Side-chain replacements in an antibody against a DUF1330 protein

The target is a DUF1330 domain-containing protein from Rhodobacterales: MTAYAMVTITVTDPDKLAAYREVAGPAMAKHGVSPLAVSGDAQVIEGNGAAPNVTVILQFENREAALGWINDPEIAEVHKMRQAAGDSRIVLM

The starting binder is an antibody Fv, with its heavy chain (HC) and light chain (LC) each numbered sequentially: VH: QVQLVQSGAEVKKPGASVKVSCKASGYTFNEYDTNWMRQAPGQGLEWMGWIDPILKRTTYADKFQGRVTFTLDTSISTAYMELSRLRSDDTAVYYCARSGRFSPTNFDYWGQGTLVTVSS VL: DVVMTQSPLSLPVTLGQPASISCRSSQSPTNKIESLLLHWYLQKPGQSPQLLIYLVSNRASGVPDRFSGSGSGTDFTLKISRVEAEDVGVYYCMQGPKGTYTFGQGTKLEIK

Co-folded model of the target and the binder:
């Protein structure tokens, strides 16, 4: 069953985000991960707090593929690059 | 389908500025970055920088820092490059090209090029 | 500063014969994924550049299978198994760590 994740990033180091973007595509392709939507203009329409700088909806073949992607030791450095670029949060739905 | 159409050729004098437009069609403009390159006559390609429509962030190659400005009008899916204090060695064909958010060095579609001639 | 060095800069080839172009990066990759960030572009006479090979070895849409890319680390190669008249042009490698991008000097392929 197709799975989805919500990604939010509050960017603190744009140069590190740029570096991450160079390697993110190959890492996602290894696990069949597809970005469905990307926004830099997220607006809070309910709730408190500032909108994150970047929001992404990811699609996975299934939940196991999502966990395989986030836990793959061969791409752990790619995930660390994303985390170093800012406050990164991923919620698997 | 995917297309980048640039503004026409320009002739400028030293010290002037030029603004080149790049209108995109056939894709969701905010899902891609716009890169700018130039190529002097008989020379190789030179990357000038890029603009991220999501973060509204620009990166300029060191050579052009302080003289180049990239802007966007997302309502008409158009990117702009403005180069100021023009010199004769700025004579070149200027290209825009898109790259994906997850493959920023993969310039898969290019504009047709805009010749800018700087002469006295 | 990353420097991309291509060899040769001029490549006359007999029609139907193989061709090979090398590209060397001055910057070592920090991980296995980073070593894949090398692309090849072709600029045919009078045209805009076009993406030929992305991520070392993947052919862009519409690129014939006589084109292949390989390499790792700092050393990369573009091969054409049999050169055709339409392959004439200038070939550029490109790499861009840290959000800044550098093209090689170009290799001009000509039919002799």
């Amino acid at each position: 069953m197709t799975a989805y994740a919500m990604v939010t990033i509050t960017v603190t180091d744009p140069d590190k985000l740029a570096a991450y973007r160079e390697v993110a595509g190959p890492a996602m392709a290894k696990h069949g991960v597809s970005p469905l939507a990307v926004s830099g203009d997220a607006q809070v329409i309910e709730g408190n707090g500032a909108a994150p700088n970047v929001t992404v909806i990811l699609q996975f073949e299934n939940r196991e593929a999502a966990l395989g992607w986030i836990n793959d030791p061969e791409i752990a450095e790619v995930h660390k690059m994303r985390q170093a670029a800012g406050d990164s949060r991923i919620v698997l739905m | 389908q995917v297309q980048l159409v640039q503004s026409g050729a320009e002739v400028k004098k030293p010290g002037a500025s030029v603004k080149v437009s790049c209108k995109a069609s056939g894709y969701t403009f905010n899902e891609y970055d716009t890169n700018w390159m130039r190529q002097a006559p008989g020379q190789g390609l030179e990357w000038m920088g890029w603009i991220d429509p999501i973060l509204k962030r620009t990166t300029y190659a060191d050579k052009f820092q302080g003289r180049v400005t990239f802007t966007l009008d997302t309502s008409i899916s158009t990117a702009y490059m403005e180069l100021s204090r023009l010199r004769s060695d700025d004579t070149a064909v200027y290209y825009c090209a898109r790259s994906g958010r997850f493959s920023p060095t993969n310039f898969d579609y290019w504009g047709q090029g805009t010749l800018v001639t700087v002469s006295s | 500063d990353v420097v991309m060095t291509q060899s040769p800069l001029s490549l006359p080839v007999t029609l139907g014969q193989p061709a090979s172009i090398s590209c060397r990066s001055s910057q070592s990759p920090t991980n296995k994924i980073e070593s894949l960030l090398l692309h090849w572009y072709l600029q045919k006479p009078g045209q805009s550049p076009q993406l030929l090979i992305y991520l070392v070895s993947n052919r862009a849409s519409g690129v014939p299978d006589r084109f292949s890319g390989s390499g790792s680390g700092t050393d990369f190669t573009l091969k054409i198994s049999r050169v055709e008249a339409e392959d004439v042009g200038v070939y550029y490698c490109m790499q861009g760590p840290k959000g800044t991008y550098t093209f090689g000097q170009g290799t001009k392929l000509e039919i002799k």

Every structure and binding outcome described here comes from computational prediction, not from measurement.

The first trial makes the replacement LC L37F in CDR-L1, where the leucine rests against the target's Glu22. The predicted verdict is a badly impaired binder. No reliable bound arrangement emerges, so there are no new contacts to inspect, but a rigid aromatic ring may need more room than this position offers. The starting design remains the current lead.

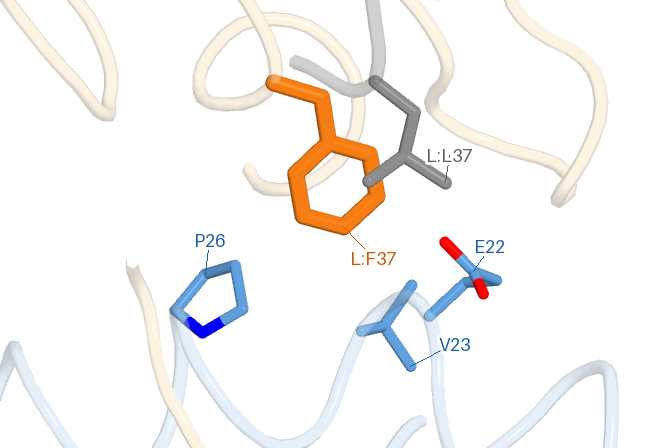
LC L37F near target Glu22, Val23 and Pro26, with the old side chain in gray, the new one in orange and target residues in blue. These views use one predicted model apiece and draw its polar contacts as dashes; the text counts only contacts that most of the models share.

In the same loop, LC N31P replaces an asparagine that lies against the target's Glu77. With this proline engineered in, the target is expected to find the binder a much looser partner. The modelled complex is too uncertain to read. Proline restricts the backbone and lacks an amide hydrogen, so it may distort the loop.

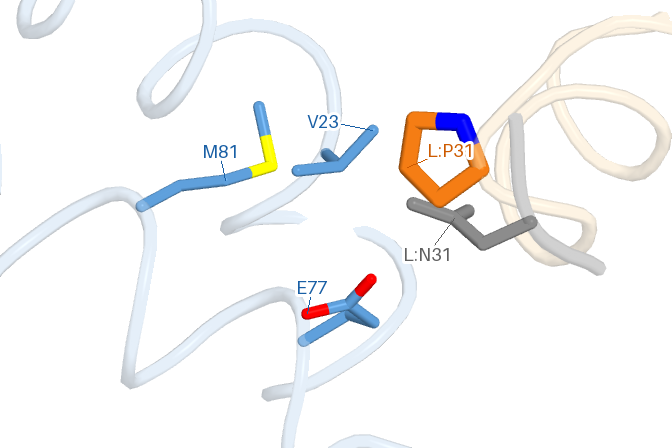
LC N31P with target Val23, Glu77 and Met81.

HC D33E lengthens a CDR-H1 aspartate that forms a salt bridge with the target's Arg21. After this replacement, the binder shows a predicted loss in affinity relative to the current lead. Its position on the target becomes uncertain. Since the charge is unchanged, the likely difficulty is fitting a longer acidic side chain into this spot.

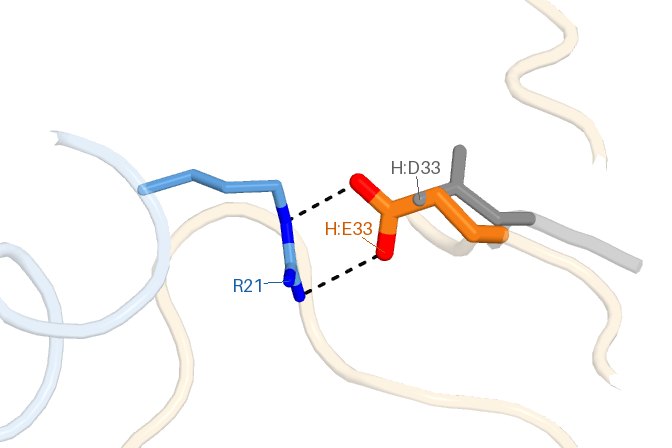
HC D33E beside target Arg21.

HC R57N changes a CDR-H2 arginine that leans on the target's Pro14 and pairs with its Asp15. For this variant, predicted binding persists about unchanged, and the current lead stays. The asparagine only grazes Pro14, the salt bridge disappears, and HC Ile54 loses touch with target Val38. That bridge apparently contributes little here, as is common for charge pairs that must compete with water.

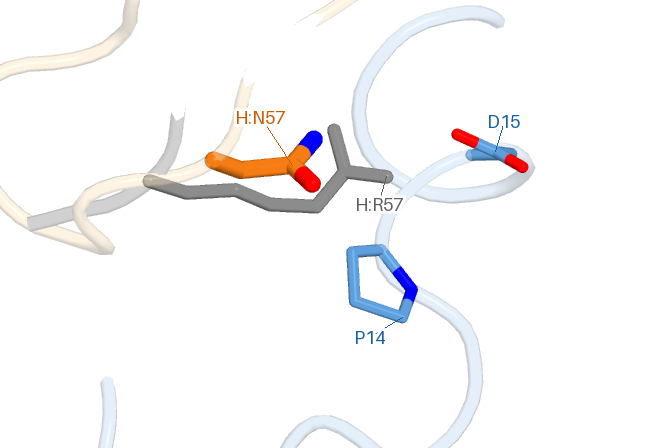
HC R57N with target Pro14 and Asp15.

HC R57W puts tryptophan in place of the same arginine, next to target Pro14 and Asp15. The computed affinity, set against the current lead, comes out behind. The prediction settles on no dependable complex. Because asparagine is tolerated, the bulky ring is a more plausible cause than the missing positive charge.

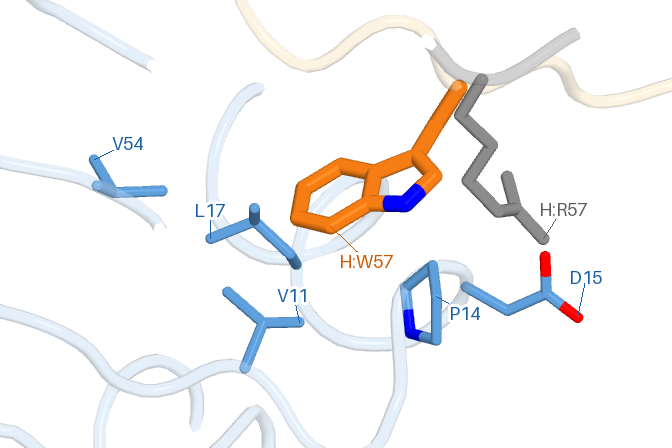
HC R57W with target Val11, Pro14, Asp15, Leu17 and Val54.

Over in CDR-L3, LC Y101R replaces a tyrosine that just brushes the target's Glu22. The predicted verdict is a greatly improved binder. The arginine forms a salt bridge with Glu22, and the backbone of HC Gly100 gains a hydrogen bond to target Arg21. A long, positive side chain seems to turn a marginal contact into a useful charge pair. This variant becomes the current lead.

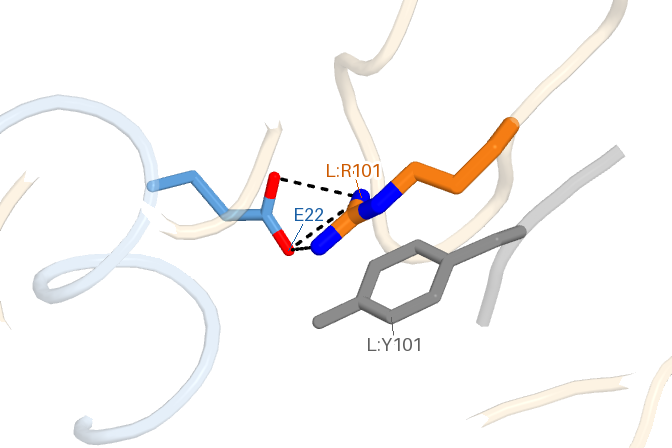
LC Y101R beside target Glu22.

On that background, HC D33V exchanges the aspartate paired with target Arg21 for a small, branched hydrophobic residue. The target is expected to find this variant a tighter partner. The valine itself hardly reaches Arg21, but its surroundings shift. HC Leu55 now meets target Ala18 and Arg21, and HC Lys56 hydrogen bonds to the backbone of target Gly40. Meanwhile Arg21 loses its contact with HC Trp50 and its bond to HC Gly100, and no longer sits near the like charge of HC Arg101. The benefit may come from this rearrangement more than from any direct valine contact. The replacement joins the current lead.

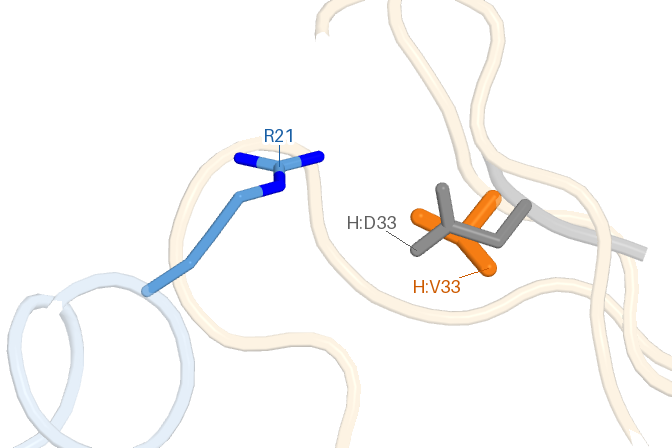
HC D33V beside target Arg21.

HC R57E reverses the charge of the CDR-H2 arginine, which in the current lead pairs with target Asp15 and touches target Ala18. After this replacement, the binder shows a large loss in predicted affinity. The glutamate pairs with target Arg21 instead. HC Leu55 leaves target Leu17 and Ala18 for target Val54, and HC Lys56 loses its bond to target Gly40. Repulsion from Asp15 and attraction to Arg21 may together pull the loop out of place, a reminder that a new salt bridge can cost more than it brings.

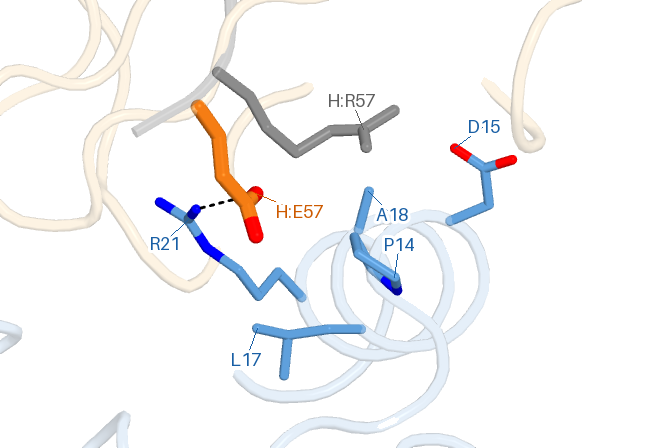
HC R57E with target Pro14, Asp15, Leu17, Ala18 and Arg21.

In CDR-L2, LC L55K replaces a leucine that sits against the target's Pro26. For this variant, modelled binding deteriorates sharply. The lysine finds no lasting partner, and LC Ile33 and LC Leu37 also come away from Pro26. Other contacts shuffle, with LC Glu34 reaching Pro26 and HC Arg57 moving from target Ala18 to Pro14. A charged side chain probably disrupts the hydrophobic cluster around the Pro26 ring.

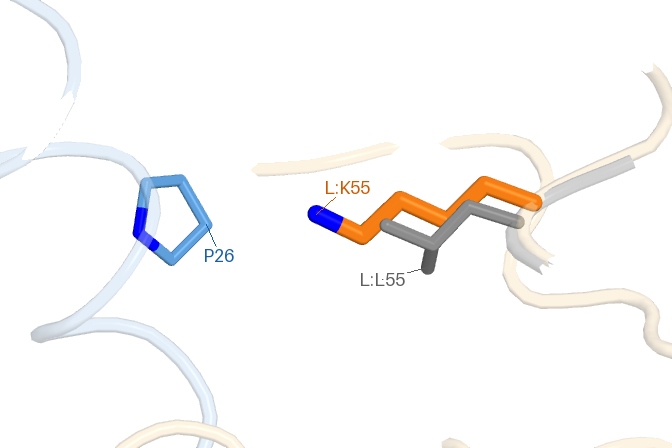
LC L55K near target Pro26, with the old binder overlaid on the new pose.

HC R101Q alters a CDR-H3 arginine that lies against target Pro35 and Val38. Its side chain hydrogen bonds to the backbone of Pro35, and its own backbone bonds to target Arg21. The variant's predicted affinity comes out about even with the current lead, which is kept. Glutamine still touches Val38 and makes a hydrogen bond to Arg21, while HC Arg57 slips off target Ala18. The positive charge at HC position 101 therefore looks dispensable.

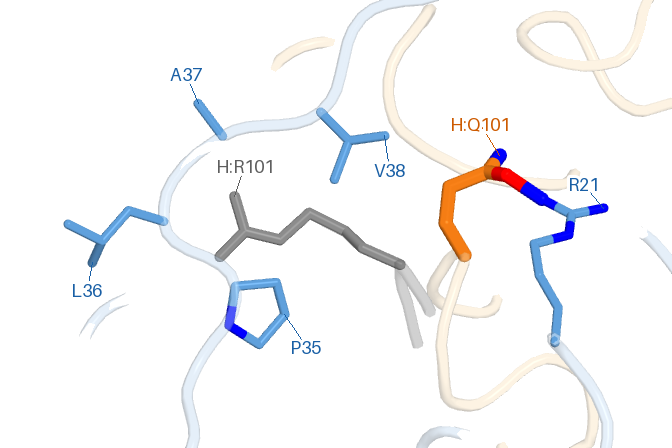
HC R101Q with target Arg21, Pro35, Leu36, Ala37 and Val38.

LC L37V shortens the CDR-L1 leucine, which now rests on target Pro26. The predicted verdict is an impaired binder. Valine makes no consistent contact, and LC Ile33 loses target Ile75, although LC Asn31 and LC Lys32 pick up target Val23 and Met81, respectively. Taken with the phenylalanine trial, this suggests a narrow size preference, with valine too short and phenylalanine too bulky.

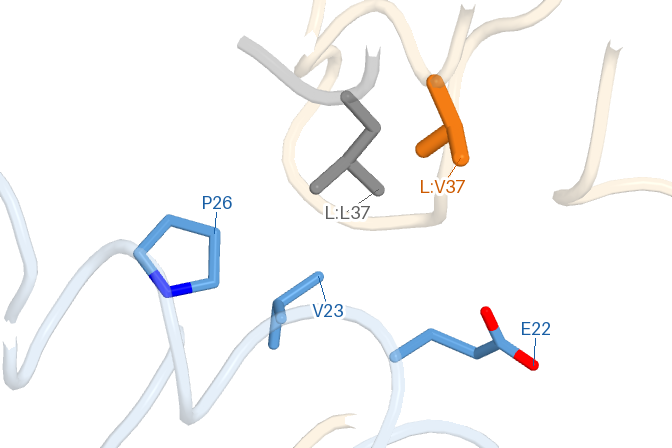
LC L37V with target Glu22, Val23 and Pro26.

HC D52I swaps in isoleucine for the CDR-H2 aspartate that forms a salt bridge with target Arg21. With this change, the target is expected to find the binder a far looser partner. No trustworthy binding geometry results. With HC position 33 already a valine, the replacement probably leaves Arg21 among hydrophobic groups with no acidic partner.

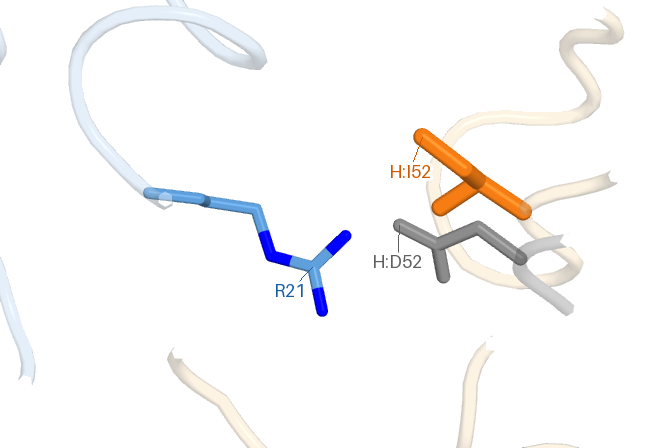
HC D52I beside target Arg21.

HC R101W returns to the CDR-H3 arginine that contacts target Arg21, Pro35 and Val38. After this replacement, the binder shows a predicted gain in affinity over the current lead. Tryptophan keeps the backbone hydrogen bond to Arg21 and spreads across target Leu17, Arg21, Val38 and Val54. Nearby, HC Arg57 trades its contact with target Ala18 for a hydrogen bond to the backbone of target Pro14, and HC Leu55 leaves Arg21. The broad ring likely covers this mostly hydrophobic patch better than arginine or glutamine can. The replacement is carried into the current lead.

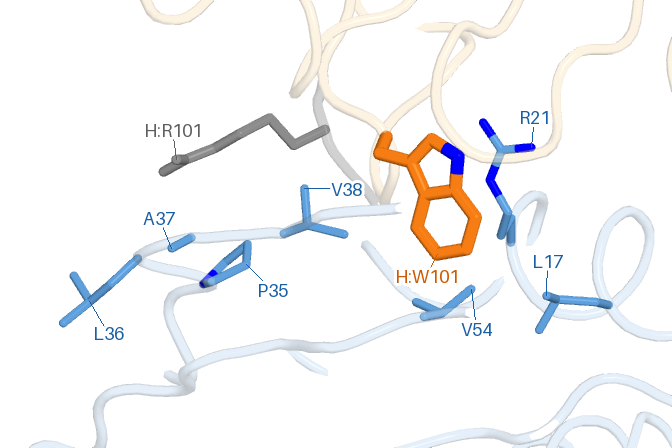
HC R101W with target Leu17, Arg21, Pro35, Val38 and Val54.

Further along CDR-H3, HC T105S trims a methyl group from a threonine with no persistent hold on the target. Predicted binding stays essentially unchanged, and the replacement is not kept. Serine skims target Glu22, and HC Arg57 loses its hydrogen bond to target Pro14. Neither difference seems to carry much weight.

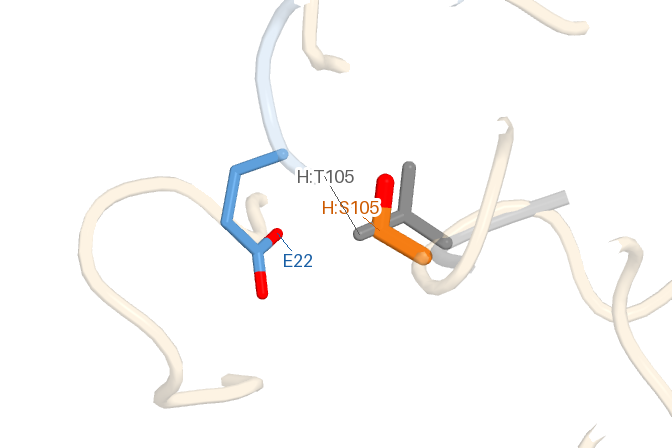
HC T105S near target Glu22.

LC T100I places isoleucine at a CDR-L3 threonine that also lacks a regular target contact. The computed affinity comes out roughly even, so the current lead stands. The isoleucine does not engage the target either, which probably explains why its added hydrophobic surface earns nothing.

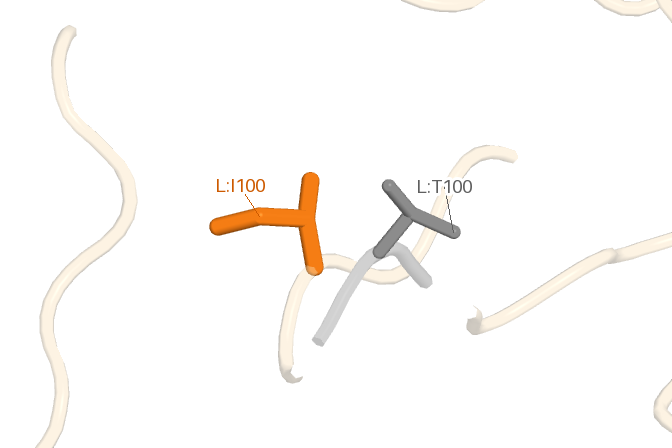
LC T100I, with no target residue close enough to be drawn.

HC F102L shrinks a CDR-H3 phenylalanine that nestles among target Ala24, Met28, Pro35, Val38 and Val56, with a hydrogen bond between its backbone and that of target Gly25. The predicted verdict is a roughly equivalent binder, and phenylalanine stays. Leucine retains the backbone bond and the contacts with Met28 and Pro35 but gives up the rest, while HC Pro104 parts from target Glu22. The retained interactions may be the ones that matter most.

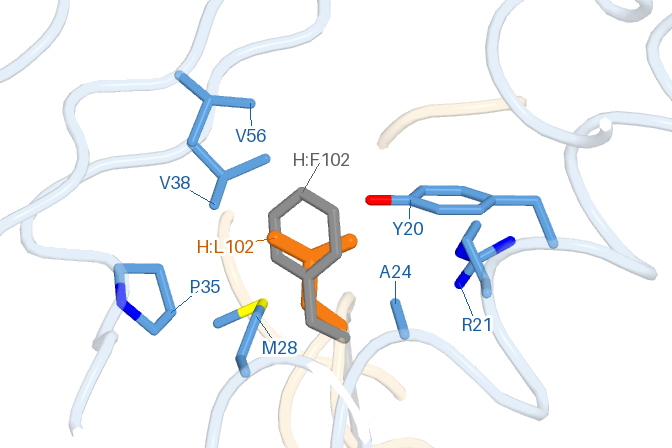
HC F102L with target Ala24, Met28, Pro35, Val38 and Val56.

The best design of the series combines LC Y101R, HC D33V and HC R101W. Its interface is modelled with confidence, and it is predicted to bind far better than the starting design.

Its sequence is: VH: QVQLVQSGAEVKKPGASVKVSCKASGYTFNEYVTNWMRQAPGQGLEWMGWIDPILKRTTYADKFQGRVTFTLDTSISTAYMELSRLRSDDTAVYYCARSGWFSPTNFDYWGQGTLVTVSS VL: DVVMTQSPLSLPVTLGQPASISCRSSQSPTNKIESLLLHWYLQKPGQSPQLLIYLVSNRASGVPDRFSGSGSGTDFTLKISRVEAEDVGVYYCMQGPKGTRTFGQGTKLEIK

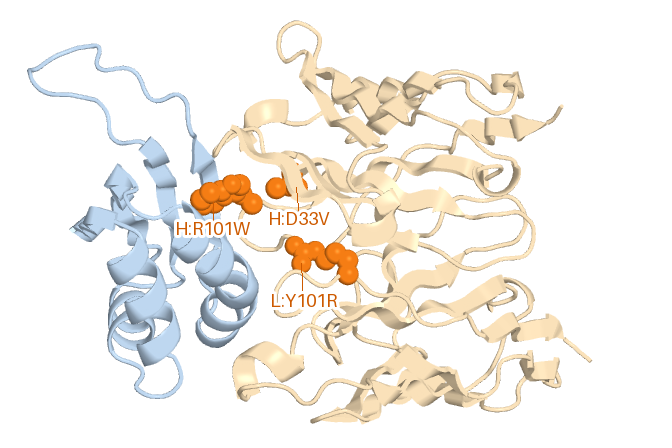
The whole final complex, with the target in pale blue, the binder in pale orange and side chains that differ from the start as orange spheres.

The predictions favor a binder that answers the neighboring charges on the target's helix, with an aspartate at HC position 52 for target Arg21 and an arginine at LC position 101 for target Glu22. More acid around Arg21 is not necessarily better, since HC position 33 does best with valine among the residues tried.

They also favor well-fitted hydrophobic side chains around those charge pairs. Tryptophan at HC position 101 covers target Leu17, Val38 and Val54, while either phenylalanine or leucine at HC position 102 serves target Met28 and Pro35. Leucines at LC positions 37 and 55 suit target Pro26.

The changes to avoid, by these predictions, are isoleucine at HC position 52, glutamate at HC position 33, lysine at LC position 55, proline at LC position 31, and a larger or smaller residue at LC position 37. HC position 57 accepts arginine or asparagine but disfavors tryptophan and especially glutamate. HC position 105 and LC position 100 make little difference in the replacements tried.